Student: The binder covers a mostly helical surface of an ANTAR domain-containing protein from an Actinomycetes bacterium, where leucine and alanine lie among charged and polar side chains.

The target sequence is: MEVSSDGDGDGLAGREKRLEDLVVSLAEDNAHLQRALDSRILIEQAKGVLAERFALDVGDAFELLRRSARNNRVRLHDLAARVVESRVTPPEIDVPRPADSPAER

The starting design, a 68-residue minibinder, is: SYIEVRLSRLYFEAIEDYMEAGADPKFEKRFEYLKRLFKKVKSGKASEEEAEEFLKEAKKLLDELIND

Structure prediction before any mutation:
Amino acid sequence: MEVSSDGDGDGLAGREKRLEDLVVSLAEDNAHLQRALDSRILIEQAKGVLAERFALDVGDAFELLRRSARNNRVRLHDLAARVVESRVTPPEIDVPRPADSPAER
Amino acid sequence: SYIEVRLSRLYFEAIEDYMEAGADPKFEKRFEYLKRLFKKVKSGKASEEEAEEFLKEAKKLLDELIND
Repeated sequence: MEVSSDGDGDGLAGREKRLEDLVVSLAEDNAHLQRALDSRILIEQAKGVLAERFALDVGDAFELLRRSARNNRVRLHDLAARVVESRVTPPEIDVPRPADSPAER
Repeated sequence: SYIEVRLSRLYFEAIEDYMEAGADPKFEKRFEYLKRLFKKVKSGKASEEEAEEFLKEAKKLLDELIND
């Protein structure tokens, strides 16, 4: 972004205020994008935990996580965080038994 | 501006990452709309109003994706 004066703010104080507003705005965007990244990291970690814990491939583990969150009306990242944070699988995770799985998968 | 284009790319890529990871299909129409706006923004063909619209809607969609 190029800092330039307009007719109402061509003084040093005006430029400083516009720079301060830009810094605040960028900090808010950075925090928002950081939350997005952190949420995605938790989901990927939960996928790995479920895949290992229940001998699923990663795609099946993700579908388990997503279906479980949807069926229990909880946020996906909240369920993912609970999966990652505890060695006890949350009750919302409805693991199919191998004998109950469709033959064609 | 350079900063606005970079910021728009960051928001678009964050949203794209959610969509590729399997976000609820209810977001697909809004994602496609943003994709079209982003093409204008990155090519320099977006009006000031279109660039502002992109960031406004991208922030809103990303927040909804995070909290879904």

How is each substitution judged?

Tutor: Each round is compared with the incumbent, the best design so far. Structures and outcomes alike come from computed predictions of the interface, not from measurement.

Student: Take A to L at position 21, in binder helix 1, where alanine grazes target R40 and F62. Does it undermine what the incumbent does well?

Tutor: Yes, predicted binding falls sharply. The variant has no reliable placement on the target, so I can only suspect that leucine is too bulky here.

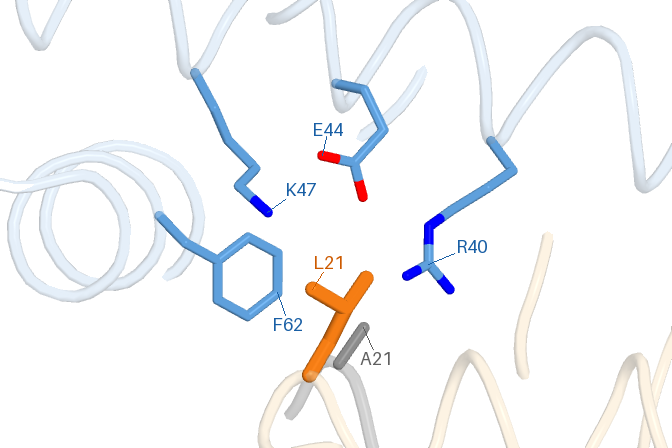
A to L at position 21 near target R40, E44, K47 and F62, with the old side chain gray, the new one orange and target residues blue. In every panel, a dashed line is a polar contact in that particular model; the discussion ignores those that don't recur across predictions.

Student: Binder N67, in helix 3, brushes target R75 and H77. What does N to W at position 67 do to binding?

Tutor: It greatly weakens predicted binding, and the pose becomes uncertain. The large indole ring may not fit this edge of the site.

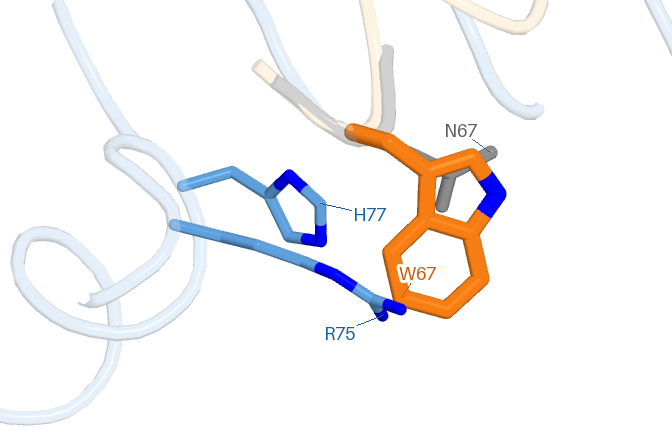
N to W at position 67, laid onto the earlier pose beside target R75 and H77.

Student: Binder D24, in a loop, forms a salt bridge with target R70. Is binding lost with D to A at position 24?

Tutor: No, predicted binding stays about the same. Alanine makes no lasting target contact, which suggests the bridge contributes little. The incumbent keeps D24.

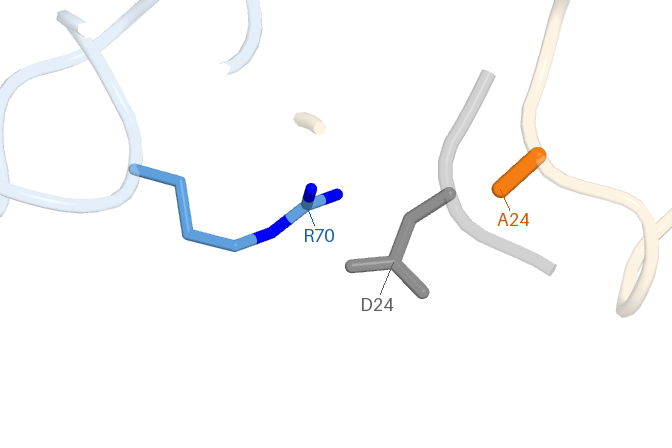
D to A at position 24, with target R70.

Student: Binder D17, in helix 1, lies against target R40 and forms a salt bridge with it. A colleague expects poorer binding from D to W at position 17. Do you agree?

Tutor: Yes, modelled binding is weaker. Tryptophan meets target R40 and I43 and hydrogen-bonds to E44. Binder A21 gains contact with target F62, while binder Y18 loses its packing against R40. The new contacts apparently fail to repay that loss and the missing charge pair.

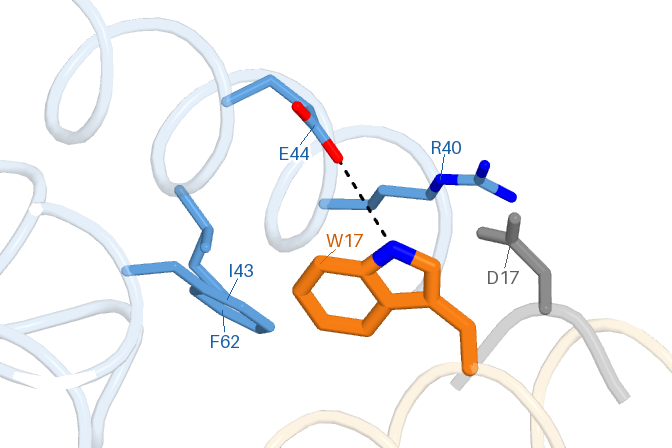
D to W at position 17, with target R40, I43, E44 and F62.

Student: Consider Y to F at position 2 with L to M at position 62. Binder Y2, in helix 1, has no stable target contact; L62, in helix 3, rests on target H32 and A36. True or false: this pair costs binding.

Tutor: True, the predicted loss is large, and no dependable pose emerges. Position 62 is the likelier cause because it sits at the interface, but this round cannot separate the two.

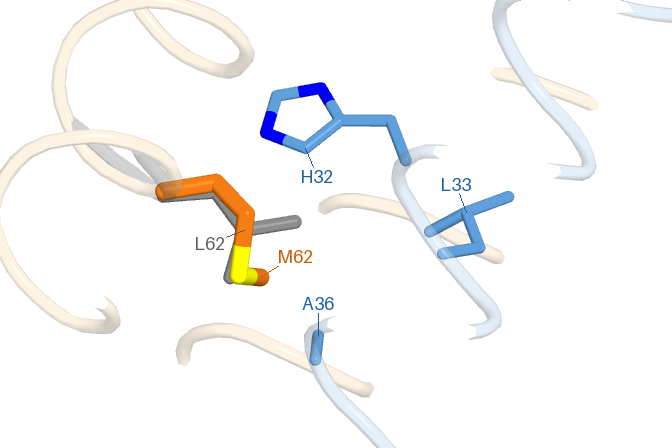
L to M at position 62, laid onto the earlier pose beside target H32, L33 and A36.

Student: Binder Y11, in helix 1, contacts target D29, H32 and L33, hydrogen-bonding to the first two. Binder K59, in helix 3, forms a salt bridge with D29. Is Y to L at position 11 with K to L at position 59 enhancing, neutral or detrimental?

Tutor: Strongly detrimental in the prediction, with the binder's placement unresolved. Leucine side chains offer D29 neither hydrogen bonds nor an opposite charge, a plausible cause, though neither substitution is tested alone.

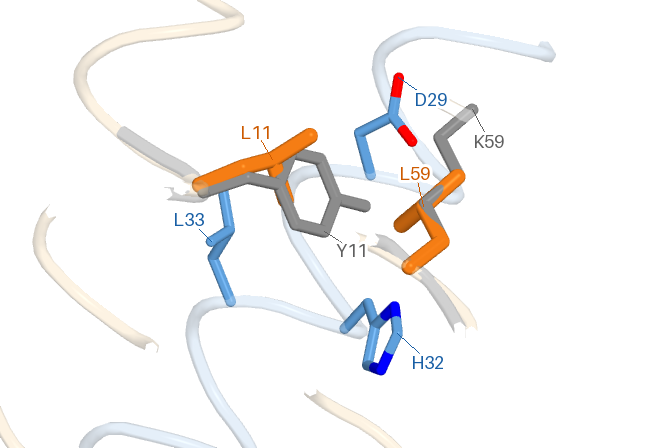
Y to L at position 11 and K to L at position 59, laid onto the earlier pose beside target D29, H32 and L33.

Student: Binder I3, early in helix 1, only skims target M1 and L26. Does I to L at position 3 undermine the incumbent?

Tutor: Yes, computed binding declines. Leucine settles against target L26 and binder K59 meets target H32, but binder Y18 loses its packing on target A36. Perhaps a small shift along the interface costs more than it gains.

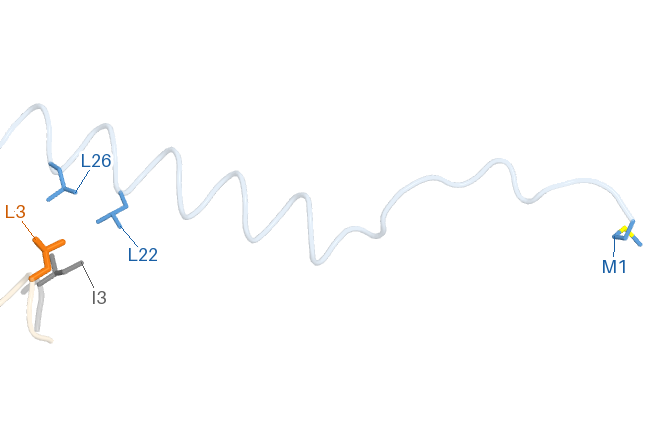
I to L at position 3, with target M1, L22 and L26.

Student: Binder Y18, in helix 1, lies against target A36 and R40, hydrogen-bonding to S39 and the A36 backbone. What does Y to F at position 18 do?

Tutor: It strengthens predicted binding, and this variant becomes the incumbent. Phenylalanine keeps the A36 and R40 packing without either hydrogen bond. The ring probably does the useful work, while the hydroxyl's bonds may not repay its removal from water.

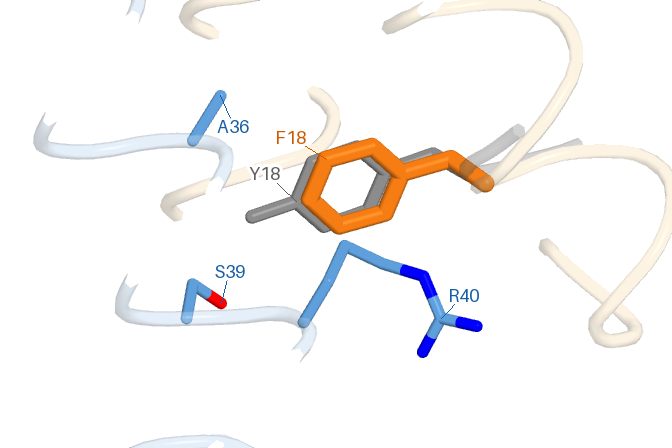
Y to F at position 18, with target A36, S39 and R40.

Student: Binder R30 and K39, in helix 2, have no sustained target contact. Is binding lost with R to K at position 30 plus K to R at position 39?

Tutor: Yes, predicted binding drops steeply. Neither new residue engages the target, and both keep their charge. The contacts leave this result unexplained.

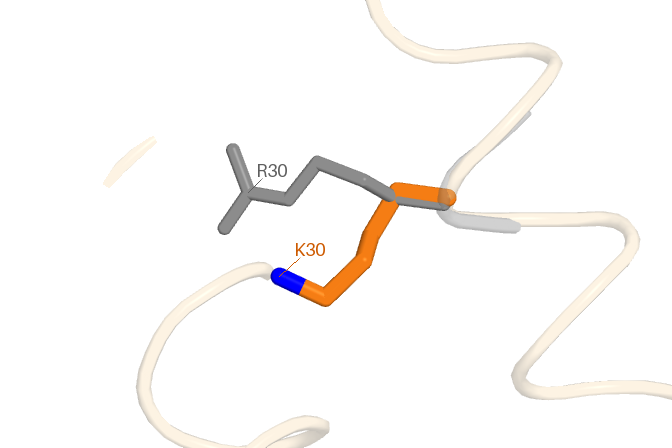
R to K at position 30, with the old binder laid onto the new pose and no target residue close enough to draw.

Student: Now take L to M at position 62 alone, replacing the leucine on target H32 and A36. Is my colleague correct to expect weaker binding?

Tutor: Yes, it is predicted to be far weaker, with no trustworthy pose. This substitution is therefore harmful without any change at position 2. Branched leucine may fit this patch better than longer, more flexible methionine.

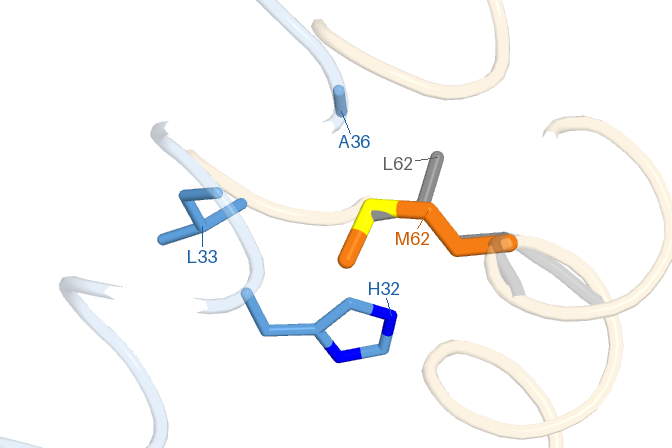
L to M at position 62, overlaid on the earlier pose with target H32, L33 and A36.

Student: Binder L10, in helix 1, sits against target L33. True or false: L to S at position 10 costs binding.

Tutor: False; predicted binding improves, and S10 joins F18 in the incumbent. Serine still touches L33. A large hydrophobic side chain seems unnecessary here, though the contacts don't explain the gain.

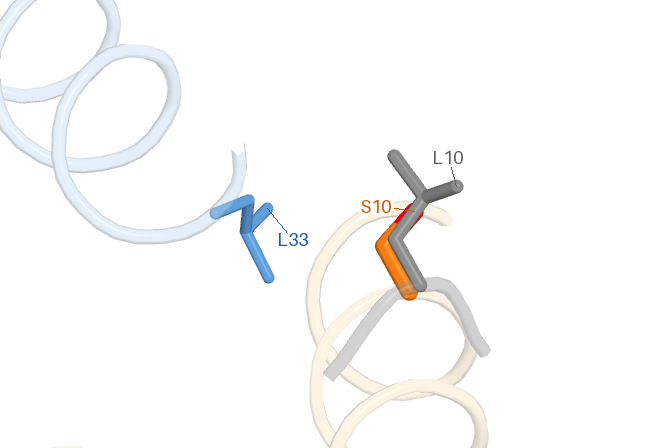
L to S at position 10, with target L33.

Student: Binder L7, in helix 1, leans on target D29. How would you classify L to R at position 7?

Tutor: As highly detrimental to predicted affinity. Arginine looks a natural partner for aspartate, but the complex is too uncertain to show why it fares badly.

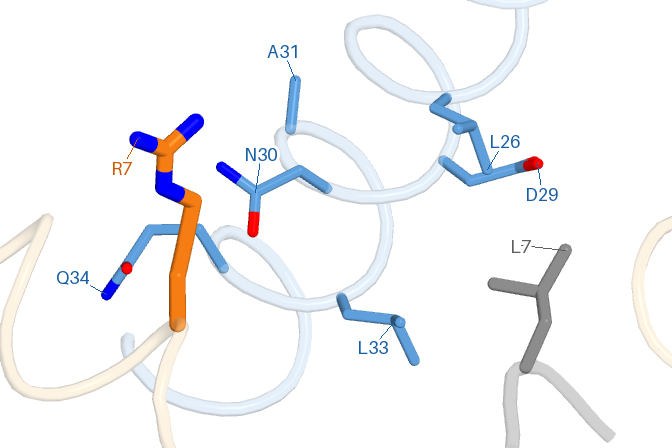
L to R at position 7, laid onto the earlier pose near target L26, D29, N30 and L33.

Student: Binder Y11 contacts target D29, H32 and L33, and binder F18 covers target A36 and R40. Does Y to H at position 11 with F to L at position 18 undermine the incumbent?

Tutor: Yes, severely, according to the prediction, and no convincing pose remains. Both side chains shrink, which might leave gaps, but the blame cannot be assigned to either.

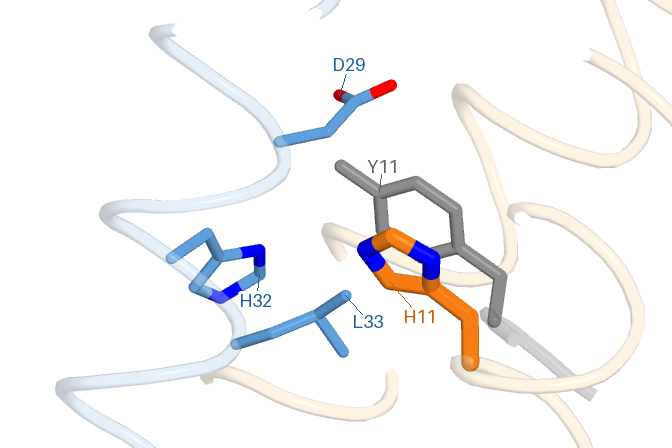
Y to H at position 11, with target D29, H32 and L33.

Student: What does F to M at position 18 do together with E to K at position 48? Binder F18 rests on target A36 and R40, while binder E48, in helix 3, has no regular target partner.

Tutor: The pair greatly weakens modelled binding. Methionine merely brushes target S39 and R40, and K48 remains unengaged. Binder D17 gains a backbone hydrogen bond with R40, while binder I66 loses one with target H77. Losing the ring is a likely cause, although position 48 may contribute.

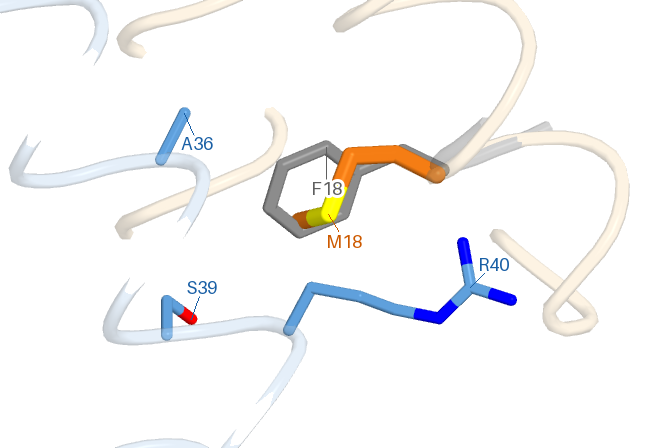
F to M at position 18, with target A36, S39 and R40.

Student: Binder D17 still forms its salt bridge with target R40. Is binding lost with D to G at position 17?

Tutor: Yes, predicted binding declines. Glycine hardly reaches R40 and may also loosen the helix. Since tryptophan does worse here too, the negative charge probably matters.

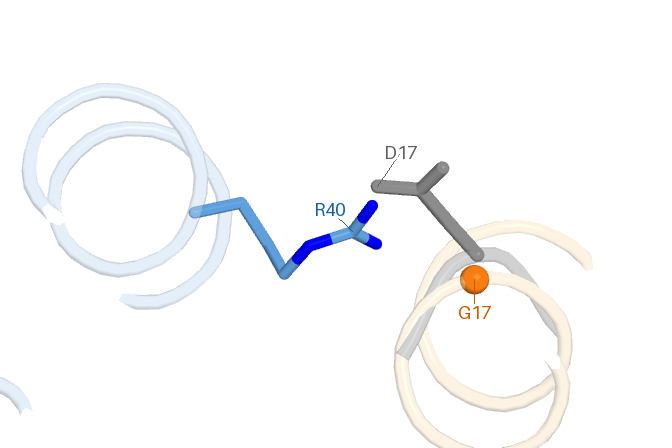
D to G at position 17, with target R40.

Student: Binder L7 touches target D29, and binder S10 touches target L33. My colleague expects poorer binding from L to R at position 7 with S to K at position 10. What is your view?

Tutor: It is predicted to bind more strongly, and both substitutions are kept. R7 lies against target L26 and forms a salt bridge with D29, while K10 packs against L33, presumably through its hydrocarbon stem. Binder I3 gains contact with target L22, and binder Y11 loses its hydrogen bond to target H32. The new bridge may help, yet R7 fares badly alongside S10, so its value seems to depend on its neighbor one helical turn away. K10 is never tested alone, so the credit belongs to the pair.

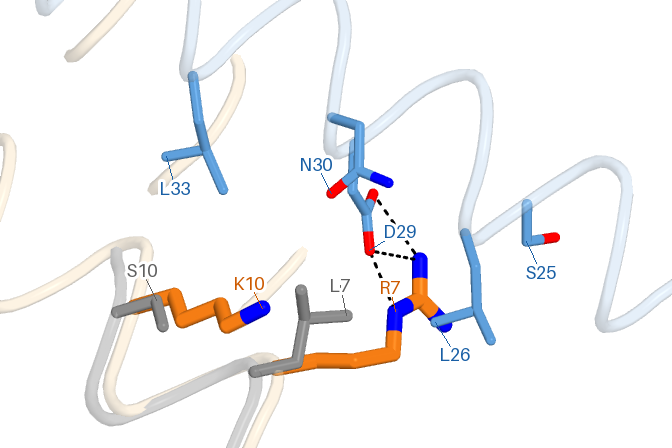
L to R at position 7 and S to K at position 10, with target S25, L26, D29, N30 and L33.

Student: Which design is best overall?

Tutor: The one carrying R7, K10 and F18, which is predicted to bind far better than the start, with a confidently modelled interface.

Its sequence is: SYIEVRRSRKYFEAIEDFMEAGADPKFEKRFEYLKRLFKKVKSGKASEEEAEEFLKEAKKLLDELIND

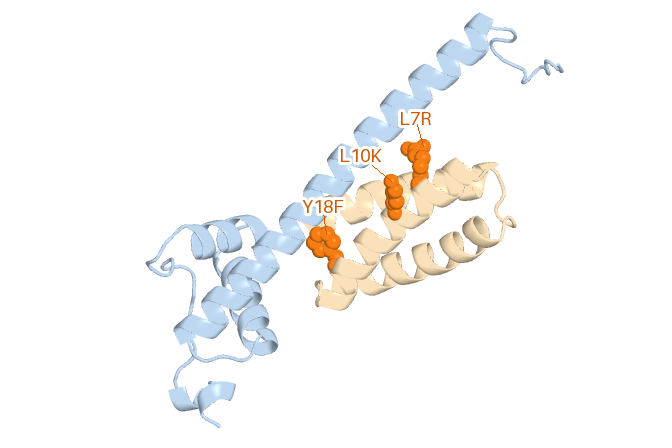
The whole final complex, with the target pale blue, the binder pale orange and side chains that differ from the start as orange spheres.

Student: What does this target want from a binder?

Tutor: The predictions favor two binder helices that pack around target H32, L33 and A36, with complementary charges on either side. Target D29 takes salt bridges from binder R7 and K59 and a hydrogen bond from Y11. Target R40 pairs with an acidic side chain at binder position 17, while a plain aromatic ring at 18 covers target A36 and R40. Binder position 62 favors leucine, and I66 lies against target R35 and A36, with the binder's tail reaching target R75, L76 and H77. Binder position 10 accepts polar side chains, and arginine at 7 is favored with lysine there but not serine.

The predictions discourage bulk at binder positions 21 and 67, leucine at 3, methionine at 62 and removal of the charge at 17. Less certainly, because those substitutions come in pairs, they discourage replacing Y11, K59 or the ring at 18, and even conservative swaps in helix 2.